Stepwise edits to an antibody Fv against succinate dehydrogenase assembly factor 2

The target is succinate dehydrogenase assembly factor 2 from Algiphilus: MRRYTGRMTDTSIPRELRWRLRRGMKELDLVLTRWAEDCYAEASDESRQAFHALLDQEDPDLWSWLMGYRPPPPGVIADMIDDLRRYR

The starting Fv, numbered sequentially along each chain, is: VH: QVQLQQSGPRLVRPSQTLSLTCAISGDSIDSNFVQWSWIRQSPSRGLEWLGRTYYLLRPINEYAVSVKSRITVNPDTSRNQFTLQLNSVTPEDTALYYCARVSVESYFTASAYWGQGTLVTVSS VL: QSALTQPASVSGSPGQSITISCTGTSSDIGRYEAVTWYQQHPDKAPKVLLYYVDRRASGVSSRFSGSKSGNTASLTISGLQAEDQADYHCSSVDSSHLSVFGGGTKLTVL

In silico complex, binder last:
């Protein structure tokens, strides 16, 4: 019962993706899950692939990039980090 | 563009609470990942980071260990400002106080904006 | 004591290059890339020169450069000019992700 009438899609992000979003860090899980629920189903194939590449990274690295402790690797990871930071 | 305007009393008596306000224009206090900090400066201590508030879909506050037992930083979205409260002050808390916005906005850009500074004297 | 150690003062003549060090530990400068350098002229707020160790903030001259080796970050000012006379501060992030500053360095241009 987590979905309200405000979401157009059944928005079932793939079961495999939901599994990968259960990473155990509350703040990180919140940011990643919100983007996935709101954006993944309608994202381009390139953006979906970039999101999966991001999920392949270790939580301390993701957090360091989001918070600005380290610059992310250039390319698709950096672009996805920027997208996550801008997403509201 | 982004401007930070400080206000608050410049003289506080020992054991009382120091309260300062930082009003923000050109940005929103609840912009995600944007860190809003209080930093003070004195001749004996140099620059000293005191604490910050930022939003990660909800407000998060973090404080320097040295003042954690006495400090509160509160965002106020309705007034687009954030405050510093430092309890039980002593003359050692006499300093020039700044609010600041520090943000890495993208892979290629970062910025920092500082308020004008408020010299607070703690004295009887 | 400051979490990060800077020399109290450095001096140089116009046209020379000088380097200001900022030494921390393997838990801050050695672990993260969050080194920021600030320039502060008298009676003014600090302004950002470099972030992420070596990236120049907008409008900052290429005479300012940064590097890091192990637990020590360095700010180098080439072609020293009179207006470079100021206080210089480094900052980083500690193992608890809290911000920390160095003690500051006064640069005198002779």
């Amino acid at each position: 019962m987590r979905r309200y009438t405000g979401r157009m899609t059944d928005t079932s992000i793939p079961r495999e993706l939901r599994w990968r979003l259960r990473r155990g860090m509350k703040e990180l899980d919140l940011v990643l899950t919100r983007w996935a629920e709101d954006c993944y189903a309608e994202a381009s194939d390139e953006s979906r692939q970039a999101f999966h590449a991001l999920l392949d990274q270790e939580d301390p690295d993701l957090w360091s990039w989001l918070m600005g402790y380290r610059p992310p690797p250039p390319g698709v990871i950096a672009d996805m980090i920027d997208d996550l930071r801008r997403y509201r | 563009q982004v401007q930070l305007q400080q206000s608050g009393p410049r003289l506080v008596r020992p054991s009382q609470t120091l309260s300062l306000t930082c009003a923000i224009s050109g940005d929103s206090i609840d912009s995600n990942f944007v860190q809003w900090s209080w930093i003070r400066q004195s001749p004996s201590r140099g620059l000293e980071w005191l604490g910050r508030t930022y939003y990660l879909l909800r407000p998060i506050n973090e404080y320097a260990v040295s003042v954690k037992s006495r400090i509160t930083v509160n965002p106020d979205t309705s007034r687009n400002q954030f405050t510093l409260q430092l309890n039980s002050v002593t003359p050692e808390d006499t300093a020039l106080y700044y609010c600041a916005r520090v943000s890495v906005e993208s892979y290629f850009t970062a910025s920092a904006y500082w308020g004008q500074g408020t010299l607070v004297t703690v004295s009887s | 004591q400051s979490a990060l150690t800077q020399p109290a003062s450095v001096s140089g003549s116009p046209g020379q290059s000088i380097t200001i060090s900022c030494t921390g530990t393997s838990s801050d400068i050695g672990r993260y890339e969050a080194v920021t350098w600030y320039q502060q002229h008298p009676d003014k707020a600090p302004k950002v020169l470099l972030y992420y160790v070596d990236r120049r903030a907008s409008g900052v001259s290429s005479r300012f450069s940064g590097s890091k080796s192990g637990n020590t970050a360095s700010l180098t000012i080439s072609g020293l000019q009179a207006e470079d006379q100021a206080d210089y501060h480094c900052s980083s992030v500690d193992s608890s992700h809290l911000s920390v500053f160095g003690g500051g360095t006064k640069l005198t241009v002779l």

All structures and binding outcomes here are computed predictions, not experimental measurements.

The first step makes VH Y107W and VL E33D. VH Tyr107 touches the target's Pro72, Pro74, Ala78 and Asp82, and VL Glu33 its Tyr69, Arg70 and Pro71. The pair likely leaves binding neither tighter nor looser than in the starting design, which remains the current lead. VL Asp33 keeps its contacts, while VH Trp107 retains only target Pro72 and Ala78, so the larger ring seems to add nothing.

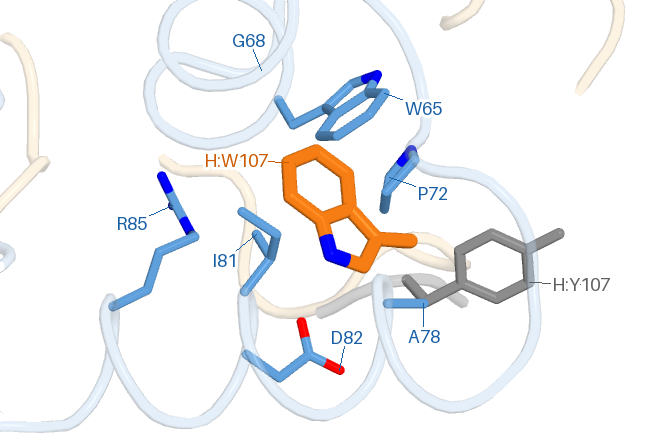
VH Y107W near target Pro72, Ala78 and Asp82, with the old side chain gray, the new one orange and target residues blue. In every panel, a dashed line is a polar contact in that particular model; the discussion ignores those that don't recur across predictions.

Step 2 makes VH S106T and VL Y52A. VH Ser106 grazes target Asp82 and Arg86, while VL Tyr52 lies against target Gly68, Arg70 and Pro71. Carrying both edits, the binder is predicted to attach less firmly. Neither new residue holds a steady contact, and losing the ring's broad surface is the likelier cause.

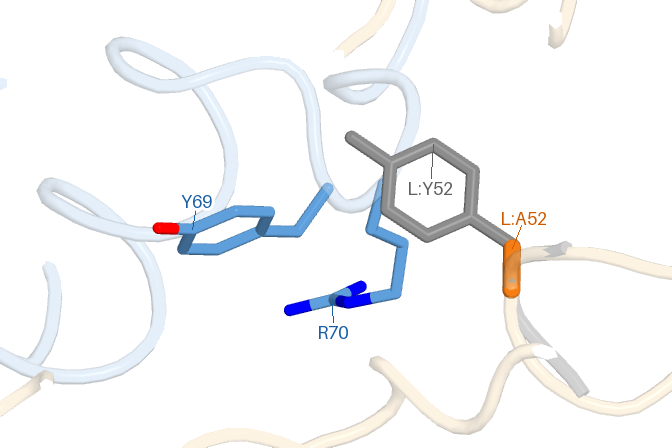
VL Y52A near target Tyr69 and Arg70, with the old binder laid onto the new pose.

Step 3 combines VH R58E with VL Y52F. VH Arg58 skims target Leu30, and VL Tyr52 hydrogen-bonds to the backbone of target Arg70. Prediction places the pair level with the current lead, which stays. VH Glu58 has no lasting contact. VL Phe52 loses the bond but keeps the packing, suggesting that the ring matters more than the hydroxyl.

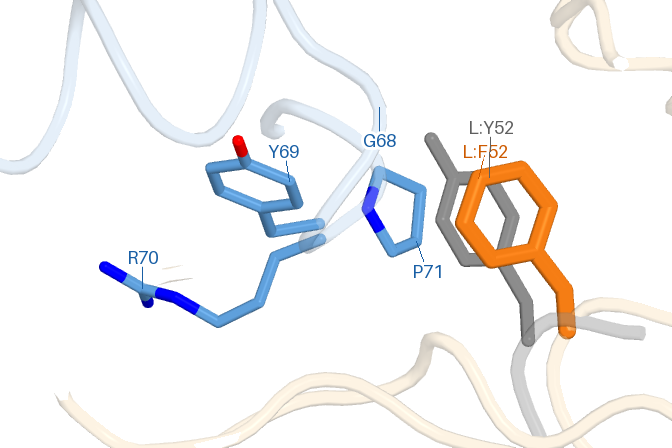
VL Y52F beside target Gly68, Tyr69, Arg70 and Pro71.

Step 4 makes VH E105D and Y107K in CDR-H3, where Glu105 brushes target Arg85 and Tyr107 covers target Pro72, Pro74 and Ala78. With these edits, binding is likely to be better, and this design becomes the current lead. VH Asp105 stays peripheral, and VH Lys107 keeps only the backbone hydrogen bond to target Asp82. Nearby, VH Val104, Ser106 and Phe108 gain contacts with target Gly68, Arg86 and Pro72, respectively. The loop may settle better as a whole, though neither edit can be credited alone.

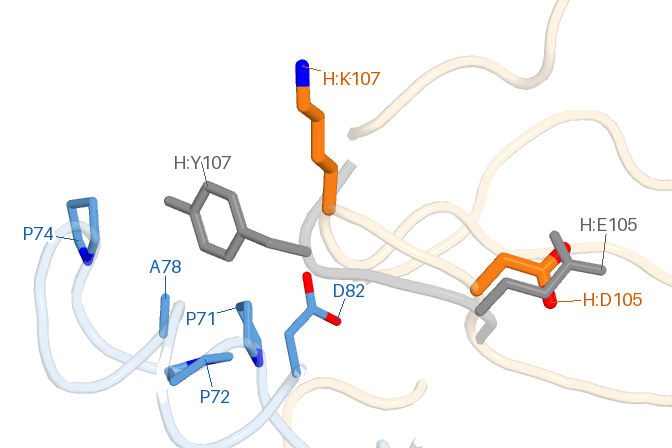
VH Y107K and E105D with target Pro72, Pro74, Ala78 and Asp82.

Step 5 makes VH L57W in CDR-H2, where leucine rests on target Leu30 and Arg34. The edit likely makes a tighter binder and is carried forward. VH Trp57 keeps both contacts and adds target Val31 and Tyr87. The broad indole probably covers this helical patch more fully, outweighing two hydrogen bonds lost elsewhere.

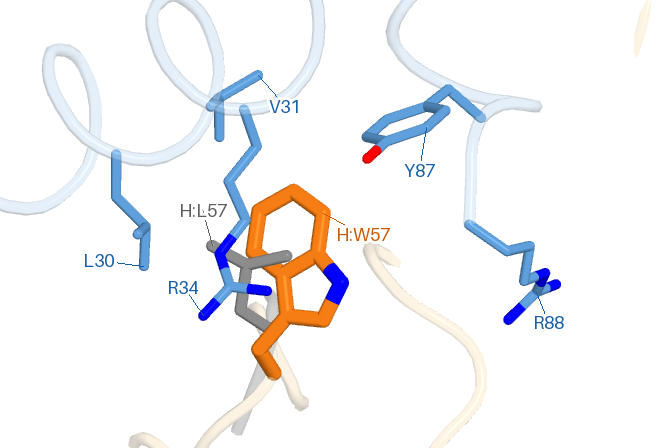
VH L57W among target Leu30, Val31, Arg34 and Tyr87.

Step 6 makes VH S106R and F108Y. VH Ser106 now hydrogen-bonds to target Asp82, and VH Phe108 sits among target Pro72, Ala78, Ile81 and Asp82. The edited binder is expected to attach less firmly than the current lead. VH Tyr108 forms hydrogen bonds but leaves target Ile81, while VH Arg106 approaches target Arg86. Charge repulsion and poorer nonpolar packing may both contribute.

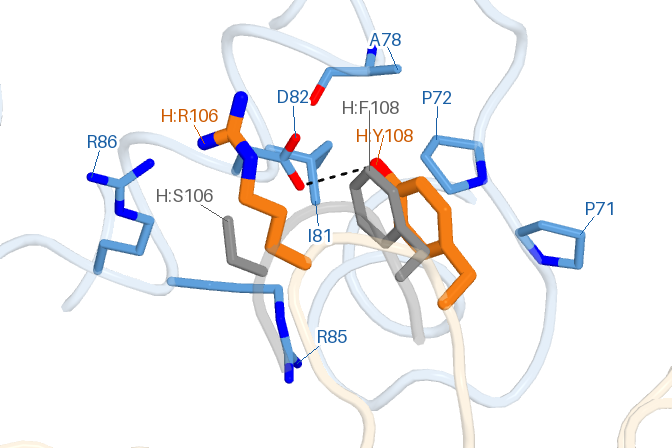
VH F108Y and S106R with target Pro72, Ala78, Asp82 and Arg86.

Step 7 pairs VH W57L with VH A112Y. VH Trp57 spans target Leu30, Val31, Arg34 and Tyr87, whereas VH Ala112 has no stable contact. The computed ranking puts the pair below the current lead. VH Tyr112 also finds no partner, and VH Leu57 gives up target Val31 and Tyr87, probably undoing the earlier gain.

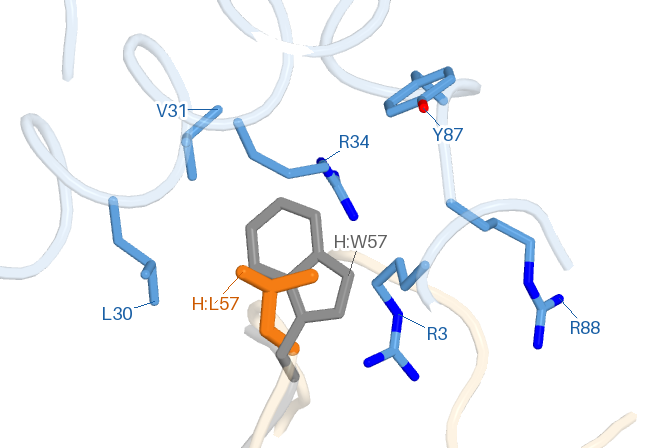
VH W57L near target Leu30, Val31, Arg34 and Tyr87.

Step 8 makes VH S103Y at a CDR-H3 serine that only grazes target Arg85. Binding is likely to be poorer. The tyrosine engages no further, while VH Phe33 loses target Met67 and VH Phe108 loses target Ala78 and Asp82. This ring apparently unsettles its neighbors without supplying packing of its own.

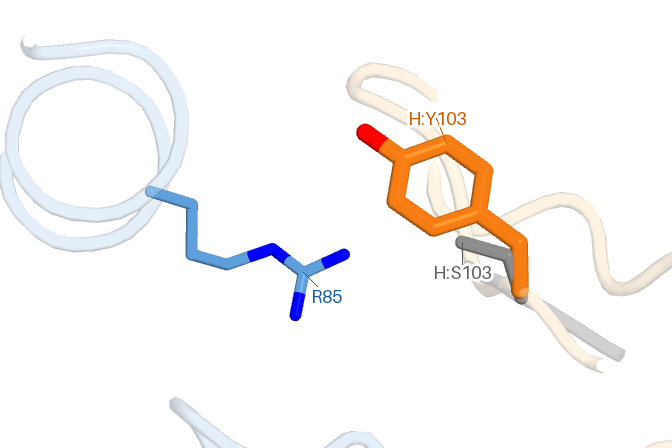
VH S103Y beside target Arg85.

Step 9 makes VH F108Y alone, at the ring lodged among target Pro72, Ala78, Ile81 and Asp82. The edit likely gives a looser binder than the current lead. VH Tyr108 holds no steady contact, suggesting that this largely nonpolar site accommodates the added hydroxyl poorly.

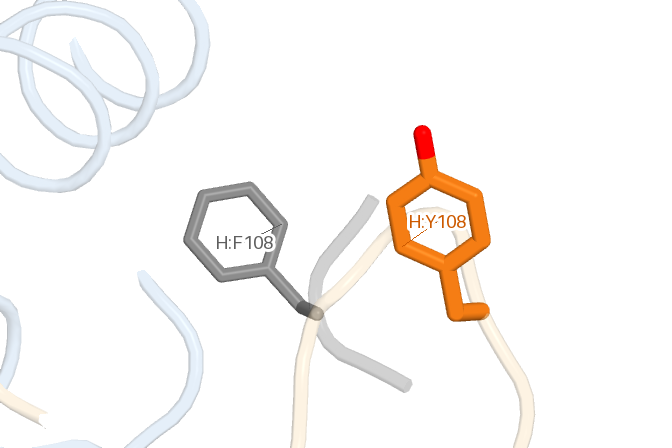
VH F108Y with the old binder laid onto the new pose and no target residue close enough to draw.

Step 10 makes VH W57L and S106G, replacing the indole on target Leu30, Val31, Arg34 and Tyr87 and the serine bonded to target Asp82. The binder is predicted to hold less firmly. VH Leu57 again reaches only target Leu30 and Arg34, and VH Gly106 loses the hydrogen bond. The smaller residue at VH 57 could by itself explain the decline.

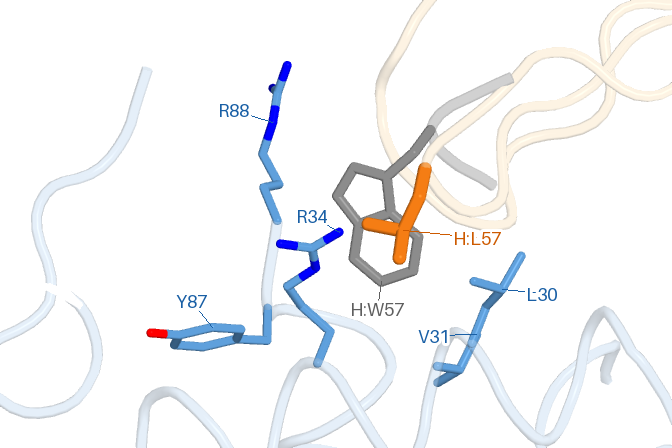
VH W57L with target Leu30, Val31, Arg34 and Tyr87.

Step 11 makes VH N32E and S106D. VH Asn32 lightly touches target Arg85, Tyr87 and Arg88, and VH Ser106 bonds to target Asp82. Prediction places the pair far below the current lead. VH Glu32 and Asp106 form salt bridges with target Arg34 and Arg86, respectively. However, VH Asp106 lies near target Asp82, and VH Trp57 loses target Val31, Arg34 and Tyr87. Repulsion and lost packing plausibly outweigh the new bridges.

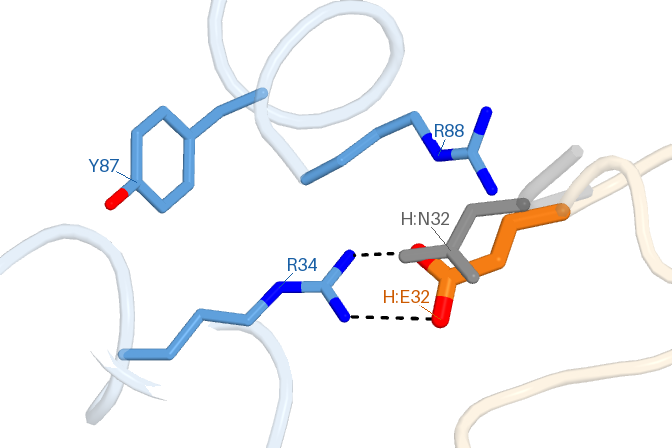
VH N32E near target Arg34, Tyr87 and Arg88.

Step 12 makes VH S106T, at the serine bonded to target Asp82, and VL A34K, at an alanine that packs against target Tyr69 and pairs with its backbone. Binding is likely to be poorer. Both new residues keep those contacts, and VH Thr106 adds packing, so local contacts do not explain the result. A shift of VH Phe108 away from target Ala78 and Ile81 may contribute.

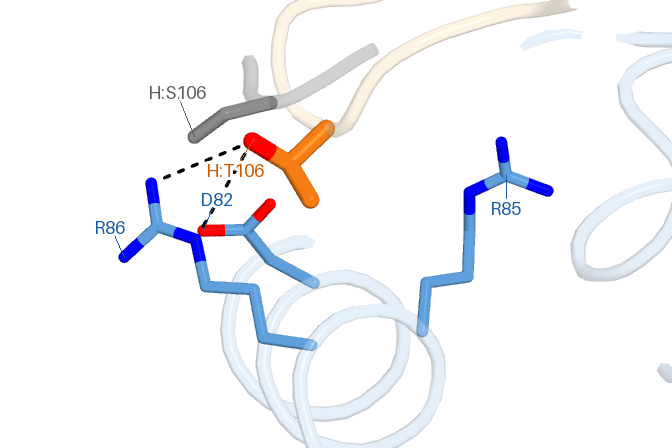
VH S106T beside target Asp82, Arg85 and Arg86.

Step 13 makes VL Y52V and H97M. VL Tyr52 covers target Gly68, Arg70 and Pro71, and VL His97 meets target Tyr69. The pair likely makes a much looser binder. VL Met97 keeps its contact and adds target Trp63, but VL Val52 retains only target Pro71. The missing ring is again the probable cause, although it is not isolated.

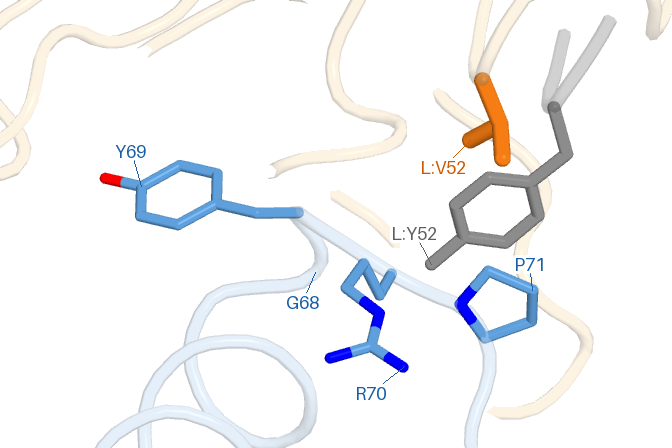
VL Y52V beside target Gly68, Tyr69, Arg70 and Pro71.

Step 14 makes VH F33W and V104W. VH Phe33 contacts target Val31, Leu66, Met67 and Arg85, and VH Val104 meets target Gly68 and Arg85. The binder is expected to attach about as firmly, so the current lead stays. Both tryptophans keep these contacts, and VH Trp33 adds target Trp63 and a hydrogen bond to the target's Arg85 backbone. Reduced packing by VH Leu56 and Phe108 may cancel those gains.

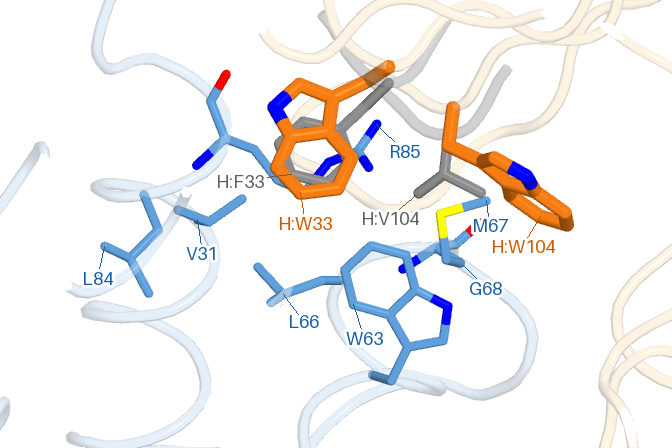
VH F33W and V104W with target Val31, Trp63, Met67, Gly68 and Arg85.

Step 15 makes VH S103W and VL Y52W. VH Ser103 skims target Arg85, and VL Tyr52 lies on target Gly68, Arg70 and Pro71. The computed ranking places the pair above the current lead, and both edits are kept. VH Trp103 packs against target Met67 and Arg85, as tyrosine there did not, while VL Trp52 preserves the loop contacts. The added packing is a plausible cause, but either edit may contribute.

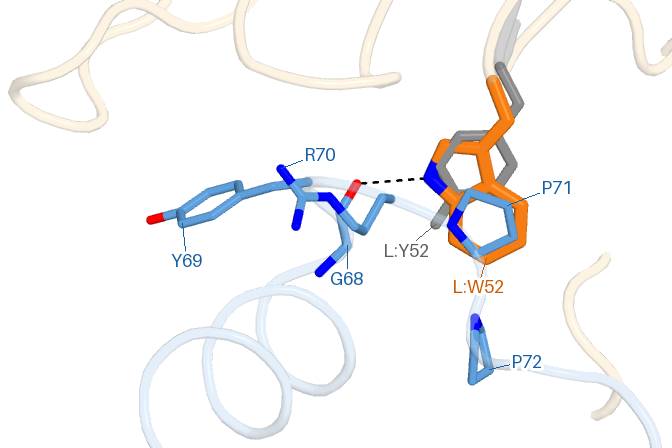
VL Y52W with target Gly68, Arg70, Pro71 and Pro72.

Step 16 makes VH Q35L and K107F. VH Gln35 brushes target Met67, and the VH Lys107 backbone bonds to target Asp82. Binding is likely to be far poorer. VH Leu35 stays marginal, while VH Phe107 trades the bond for contact with target Ala78. VH Phe108 loses target Pro72 and Ala78, and VH Trp103 loses target Met67, suggesting that CDR-H3 is displaced.

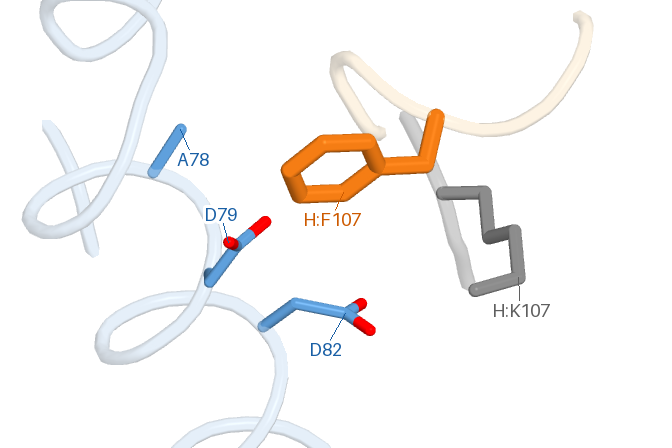
VH K107F near target Ala78, Asp79 and Asp82.

Step 17 makes VH Y54L and L56F in CDR-H2. VH Tyr54 touches target Met67, and VH Leu56 touches target Glu27, Val31 and Trp63. The pair likely makes a far looser binder than the current lead. VH Leu54 keeps its contact, but VH Phe56 loses target Val31 and VH Phe33 loses target Met67. The reshaped side chains may fit this hydrophobic surface less closely.

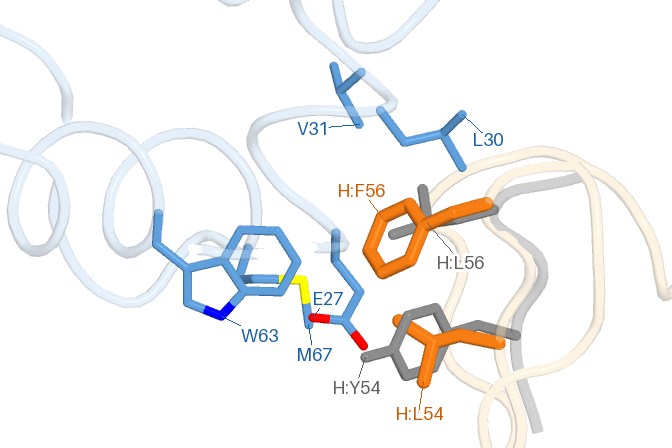
VH L56F and Y54L with target Glu27, Val31, Trp63 and Met67.

The best design comes from step 15 and carries VH L57W, S103W, E105D and Y107K with VL Y52W. It is predicted to bind far better than the start, with a confidently modelled interface: VH: QVQLQQSGPRLVRPSQTLSLTCAISGDSIDSNFVQWSWIRQSPSRGLEWLGRTYYLWRPINEYAVSVKSRITVNPDTSRNQFTLQLNSVTPEDTALYYCARVWVDSKFTASAYWGQGTLVTVSS VL: QSALTQPASVSGSPGQSITISCTGTSSDIGRYEAVTWYQQHPDKAPKVLLYWVDRRASGVSSRFSGSKSGNTASLTISGLQAEDQADYHCSSVDSSHLSVFGGGTKLTVL

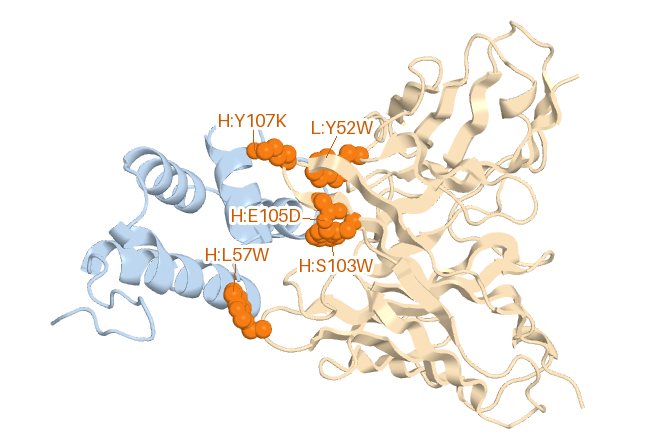
The final complex, with the target pale blue, the binder pale orange and side chains that differ from the start as orange spheres.

The predictions favor broad hydrophobic coverage of the target's helices. VH Phe33, Tyr54, Leu56 and Trp103 cover the surface around target Val31, Trp63, Met67 and Arg85. Single edits give the clearest preferences: tryptophan over leucine at VH 57, reaching target Val31 and Tyr87, and phenylalanine over tyrosine at VH 108, against target Ala78 and Ile81. The target loop from Gly68 to Pro71 appears to need an aromatic ring at VL 52, while VL 33 and 34 pair with the backbone of target Tyr69. Near target Asp82 and Arg86, the favored design keeps a small polar serine at VH 106 between VH Asp105 and Lys107.

The predictions disfavor tyrosine at VH 103. On the weaker evidence of paired edits, they also disfavor small aliphatic residues at VL 52, either charge at VH 106, and the VH combinations Q35L with K107F and Y54L with L56F. New salt bridges or hydrogen bonds bring no predicted gain where VH Trp57 or Phe108 loses its packing.